# Minibinder mutations against a Breznakia PTS IIA component

The target is the cellobiose-specific IIA component of the PTS system from Breznakia.

Target sequence: MSKYEMEAFQIILHSGNARSSAYEAIASARNDDLGIANTKIEEARNEIVLAQKEHAKLLQRSTVENMEIDLLMMHAEDHVASSQVAVDLIQEMIRMYERFGDQHG

Starting binder, the first template: SEAEDRADARQLEEIARQMPRRSDDPEQRRRFERMIDDAIRDAGGDARKAIEGLREIIYEIIAALF

Predicted complex (target, then binder):
Amino acid sequence: MSKYEMEAFQIILHSGNARSSAYEAIASARNDDLGIANTKIEEARNEIVLAQKEHAKLLQRSTVENMEIDLLMMHAEDHVASSQVAVDLIQEMIRMYERFGDQHG
Amino acid sequence: SEAEDRADARQLEEIARQMPRRSDDPEQRRRFERMIDDAIRDAGGDARKAIEGLREIIYEIIAALF
């Protein structure tokens, strides 16, 4: 098994968790559950931090060990980048719900 | 080494058991969990067999949910 497969799997896992939590957060905000929404977005941010930590380990290892980039690593990097954008955008949407109140429909 | 293989198998199991949580379908989550249980049982204590089985399951989960 590739030594770096484990790190890539963890990046994918935490990035996916972050995105899922962010989607749960905006769904909660839409249902006027702003307390739950804020809890879920905080969980999403924590998962992004974990994904970024694993990504930093992978980048440091690849520099030292002259590692070849493969499709799994590219997939993992795409996940962390897209999930970070999703979390940032959803946080702004939640702030809009907090400022203007909930609108159904 | 055998010790390294056992550590790797444990780490892969930890990852594999967390990934199905991304699914909104409880039946799909249960199916993946059963696949993990079966892979470990089928390995019969052989760490390399467990690694290979868990790797295959993780790739399948990534394809389905990630």

Every structure and effect on binding described here is a computational prediction, not a measurement.

## M19I/F66R

Binder Met19 packs against target Phe9 and Leu13. The binder's terminal Phe66 lies against target Ile12, Gly16 and His79, with a backbone hydrogen bond to His79. Replacing both is predicted to be severely damaging. Ile19 keeps only Leu13, Arg66 makes no stable contact, and binder Arg22 loses its hydrogen bonds to target Gly16 and Ser20. Lost hydrophobic packing at either site could be responsible.

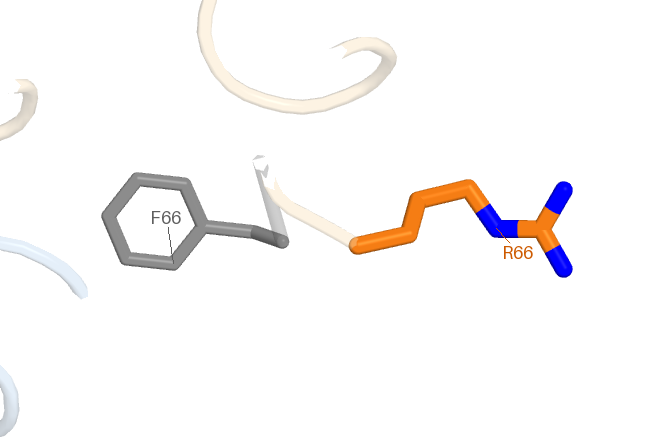
F66R with the old binder overlaid on the new pose, old side chain gray and new orange; no target residue (blue elsewhere) is near enough to appear. Only one of the repeated predictions is pictured each time, with dashes for its possible hydrogen bonds; the discussion ignores those that don't recur across predictions.

## L12I

Leu12, in binder helix 1, touches target Met1, Met6 and Phe9. Isoleucine is predicted to be tolerated, with no clear gain, so the template stays. Ile12 retains only Met6, suggesting that a similar aliphatic residue can suffice with less packing.

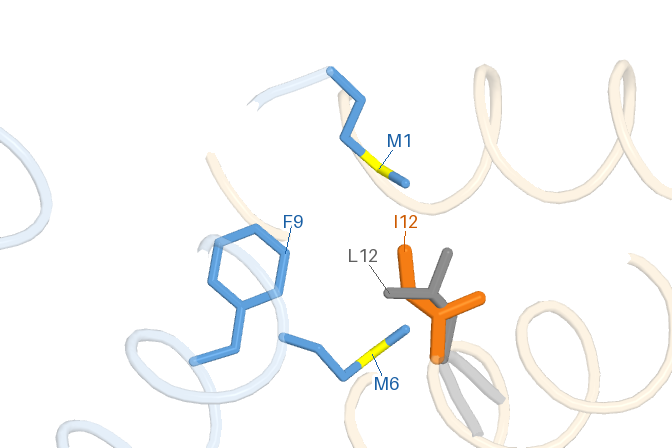
L12I with target Met1, Met6 and Phe9.

## R55H

Arg55, in binder helix 3, forms a salt bridge with target Glu5 and packs on Met1. The calculation strongly disfavors histidine. His55 keeps Met1, adds Phe9 and hydrogen-bonds to Glu5, but the salt bridge is gone, as are the hydrogen bonds of binder Arg22. A short, mostly neutral ring probably cannot replace the charge pair.

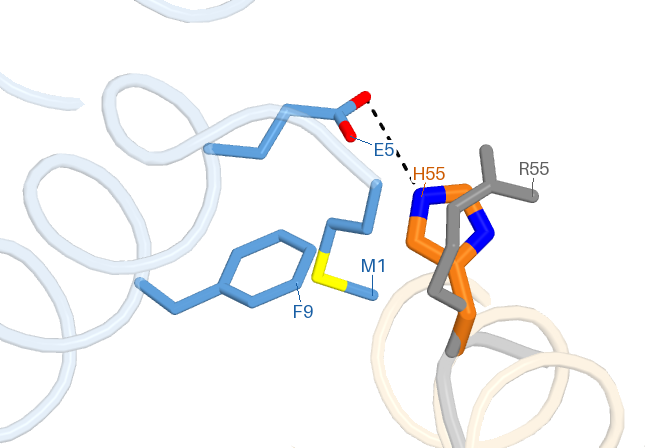
R55H with target Met1, Glu5 and Phe9.

## R55A/F66L

This design alters both the binder's salt bridge to target Glu5 and its ring against target Ile12, Gly16 and His79. It is predicted to be highly damaging. Ala55 only grazes target Met1 and Phe9, while Leu66 keeps Ile12 and the backbone bond to His79. Lost charge and reduced packing may both contribute.

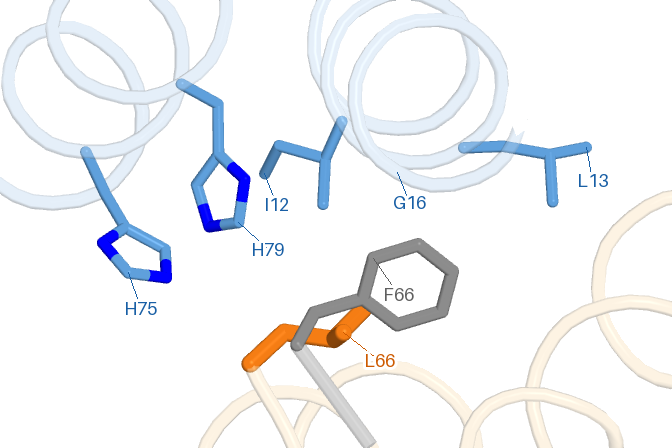
F66L with target Ile12, Gly16, His75 and His79.

## Q18Y/M19L

Binder Gln18 and Met19 both rest on target Leu13, and Met19 also reaches Phe9. The double mutation is heavily disfavored. The binder cannot be placed reliably, so contacts offer no explanation.

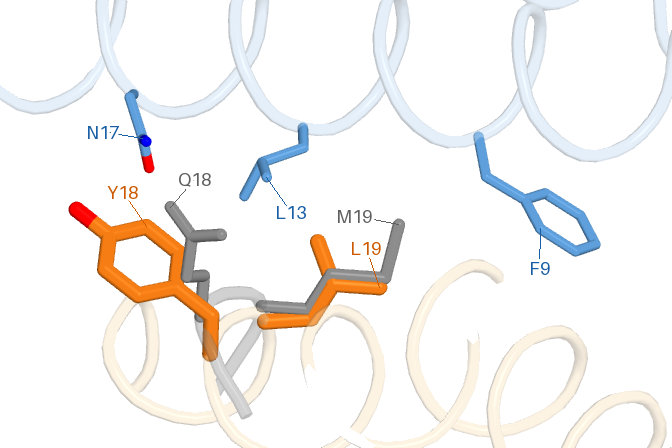
Q18Y/M19L with target Phe9, Leu13 and Asn17.

## L12W

Tryptophan replaces the binder leucine lying against target Met1, Met6 and Phe9. The predicted effect is damaging. Trp12 trades Met1 for Ser2, while binder Asp8 loses target Met6 and binder Ile15 loses target Phe9. The bulky ring may crowd its neighbors off the surface.

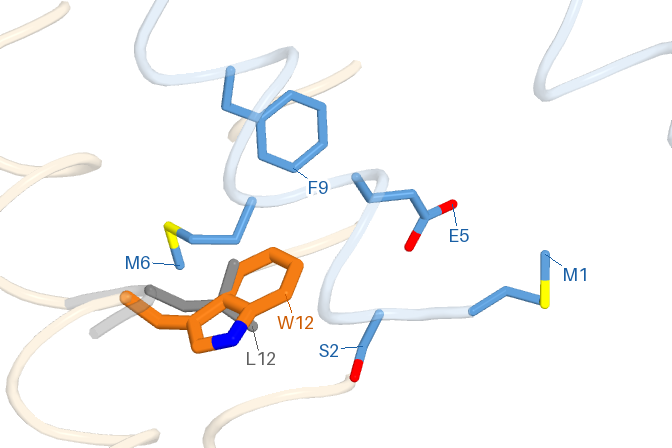
L12W with target Met1, Ser2, Met6 and Phe9.

## L12R/I51V

Binder Leu12 and Ile51 share target Met1, with Leu12 also covering Met6 and Phe9. Mutating them together is strongly disfavored by the calculation, and no dependable pose emerges. A charge in this nonpolar patch is a plausible cause, although the shorter Val51 may contribute.

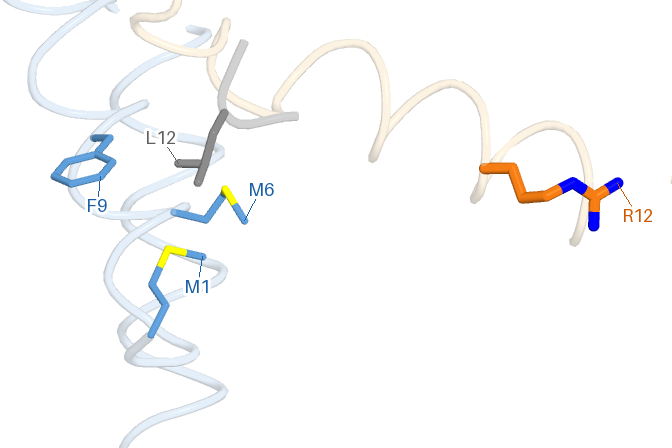
L12R overlaid on the template's pose, with target Met1, Met6 and Phe9.

## R10E/Y59L

Binder Arg10 has no stable target contact, whereas Tyr59 hydrogen-bonds to target Glu5 and packs on Glu5, Phe9 and Leu72. The pair is predicted to be advantageous, and this design becomes the template. Glu10 also stays clear of the target, Leu59 touches only Phe9, and binder Arg55 loses target Met1. These contacts do not explain the gain, and neither mutation can be credited alone.

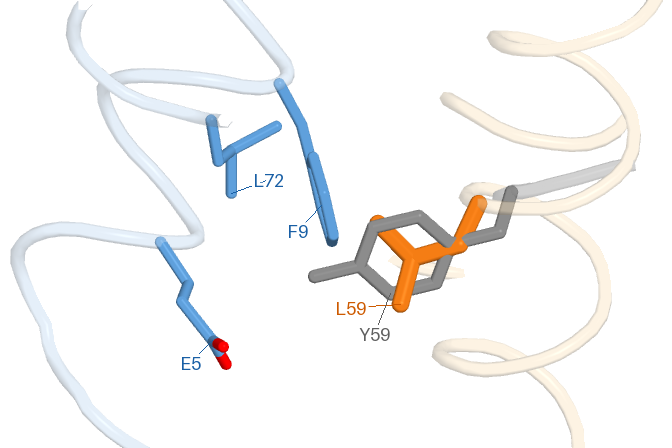
Y59L with target Glu5, Phe9 and Leu72.

## R55F

In the new template, binder Arg55 pairs with target Glu5 and packs on Phe9. Phenylalanine is predicted to be severely damaging and leaves the binder's placement uncertain. As with histidine and alanine, the likely problem is the missing positive charge opposite Glu5.

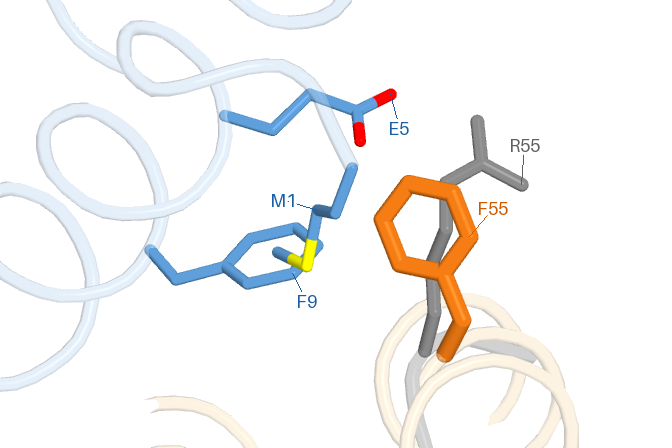
R55F overlaid on the template's pose, with target Met1, Glu5 and Phe9.

## F66I

Here binder Phe66, which covers target Ile12, Gly16 and His79, is mutated alone. The calculation strongly disfavors the change. Ile66 merely brushes target His75 and His79, the backbone bond disappears, and binder Arg22 loses its bond to target Ser20. A flat ring probably fits the surface left open by Gly16 better than an aliphatic side chain does.

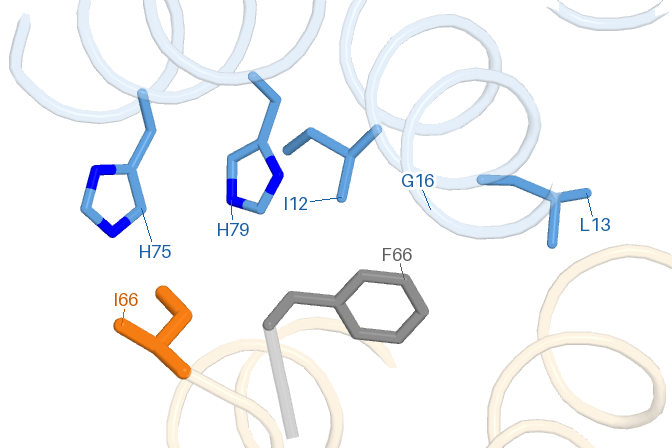
F66I with target Ile12, Gly16, His75 and His79.

## L59I/F66V

Binder Leu59 touches target Phe9, and binder Phe66 spans target Ile12, Gly16 and His79. Making both β-branched is predicted to be very damaging. Ile59 keeps Phe9, but Val66 reaches only target His75, and binder Arg22 loses its hydrogen bonds. Given F66I, the missing ring could account for this, though a cost from Ile59 is not excluded.

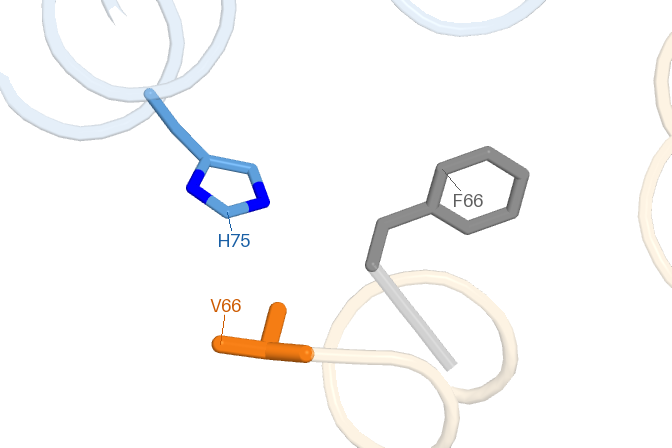
F66V with target His75, the old binder overlaid on the new pose.

## D8E/M19N

In the template, binder Asp8 contacts target Met6 and binder Met19 contacts target Leu13. This combination is sharply disfavored and yields no trustworthy pose. Polar asparagine may suit Leu13 poorly, but its effect cannot be separated from that of Glu8.

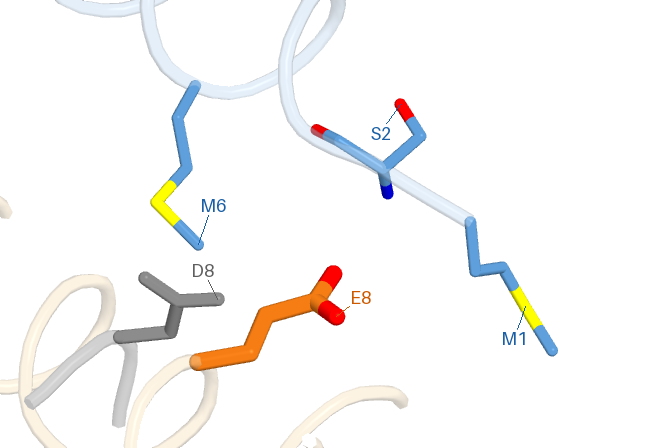
D8E with target Met1, Ser2 and Met6.

## I62S

Ile62, in binder helix 3, packs against target Phe9 and Ile12. Serine is predicted to be damaging. Ser62 makes only glancing contact with target Ile12 and His79, and binder Arg22 shifts from target Gly16 and Ser20 to Asn17 and Ser21. The small polar side chain probably leaves the hydrophobic patch underfilled.

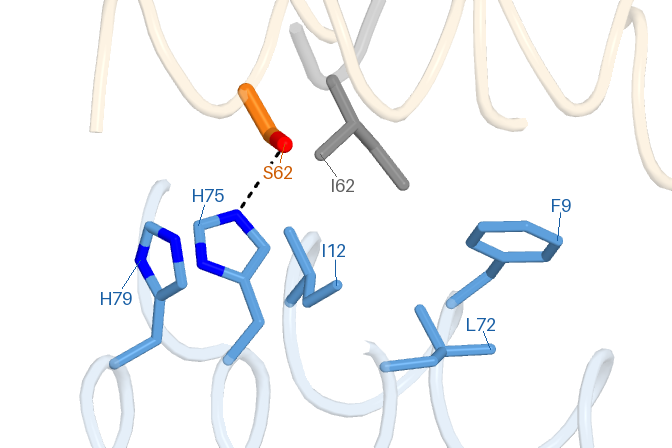
I62S with target Phe9, Ile12, Leu72 and His79.

## M19S/L59I

Binder Met19 and Leu59 rest on target Leu13 and Phe9, respectively. Their joint replacement is strongly disfavored, with no reliable placement of the binder. Every design lacking Met19 fares much worse, hinting that its long, flexible side chain matters, but each carries a second mutation.

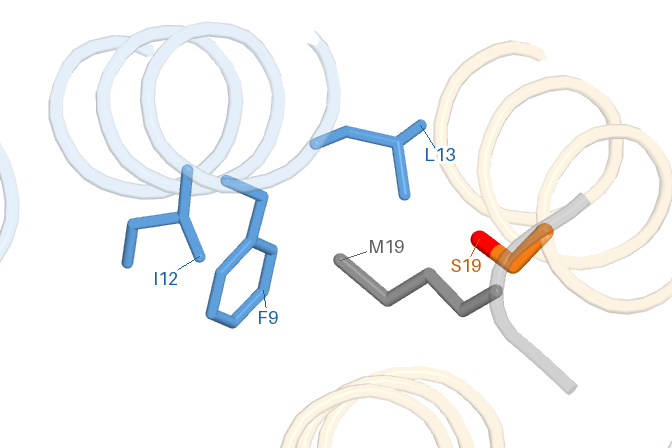
M19S with target Phe9, Ile12 and Leu13.

## R22H

Binder Arg22 packs on target Gly16 and hydrogen-bonds to its backbone and to Ser20, while lying near target Arg19. The calculation favors histidine, and the design becomes the template. His22 packs on Gly16 and Asn17 and hydrogen-bonds to Asn17 and Ser20. It likely preserves polar bonding while relieving repulsion from Arg19.

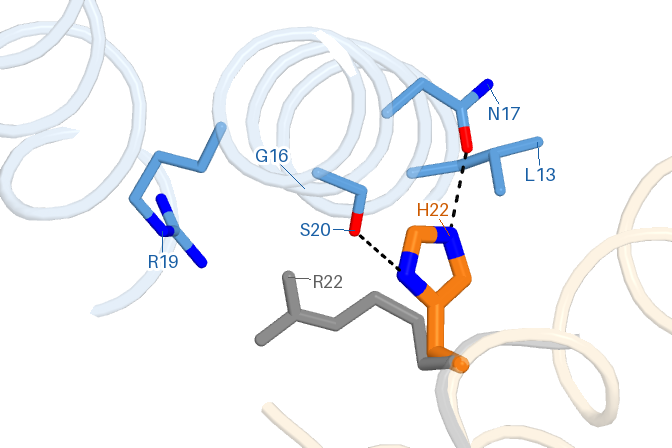
R22H with target Gly16, Asn17, Arg19 and Ser20.

## D8V/I57V

Binder Asp8 touches target Met6, while binder Ile57 has no stable target contact. The two valines are predicted to be tolerated without benefit and are not carried forward. Val8 skims target Met1 and Met6, and Val57 stays off the interface, suggesting that both sites are peripheral.

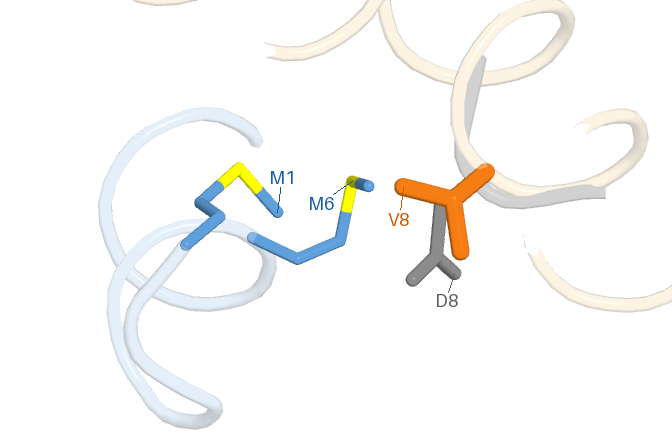
D8V with target Met1 and Met6.

## E14S

Glu14, in binder helix 1, makes no lasting contact with the target. Serine is neither favored nor disfavored, and the template is kept. Ser14 likewise lacks contacts, which probably explains the unchanged result.

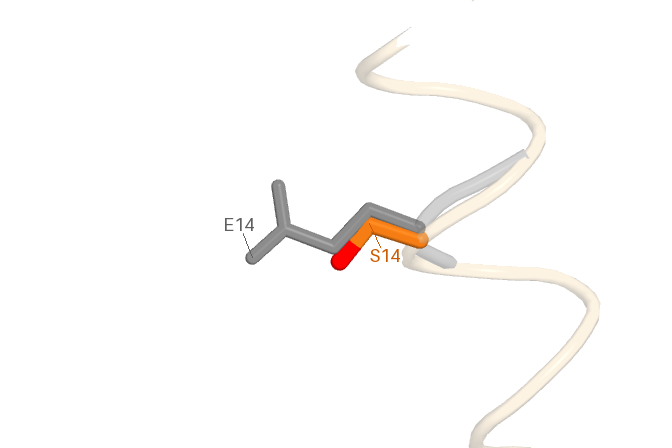
E14S, with no target residue near enough to be drawn.

## Final design and interface preferences

The best design carries R10E/R22H/Y59L. It is favored over the starting binder by a wide margin, and its interface is predicted with confidence.

Final sequence: SEAEDRADAEQLEEIARQMPRHSDDPEQRRRFERMIDDAIRDAGGDARKAIEGLREIILEIIAALF

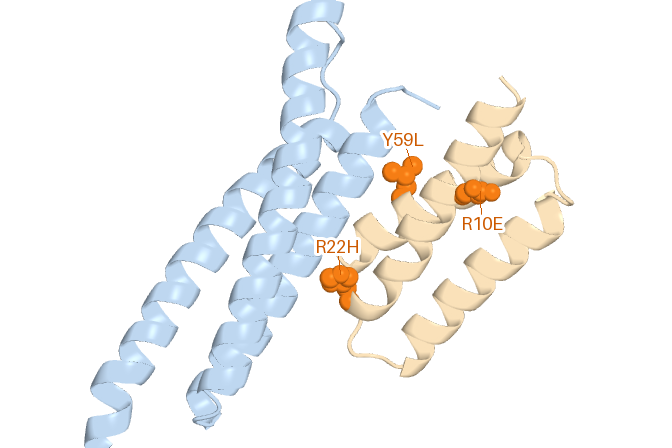
The final complex, with the target pale blue, the binder pale orange and the mutated side chains as orange spheres.

The predictions favor hydrophobic coverage of target Met1, Met6, Phe9, Ile12 and Leu13, supplied by binder Leu12, Ile15, Met19, Ile51, Ile58, Leu59 and Ile62. Binder position 12 suits a medium aliphatic residue rather than tryptophan or, less certainly, arginine. Position 62 prefers isoleucine to small, polar serine. Met19 appears worth keeping, although it is never mutated alone, and Leu59 is favored only as tested alongside Glu10.

Around this patch, the calculation favors arginine at binder position 55 to pair with target Glu5, and phenylalanine at 66 to lie over target Ile12, Gly16 and His79. Every design replacing either is strongly disfavored. At binder position 22, it prefers a mostly neutral hydrogen-bonding residue, histidine, facing target Asn17 and Ser20, which suggests avoiding positive charge beside target Arg19.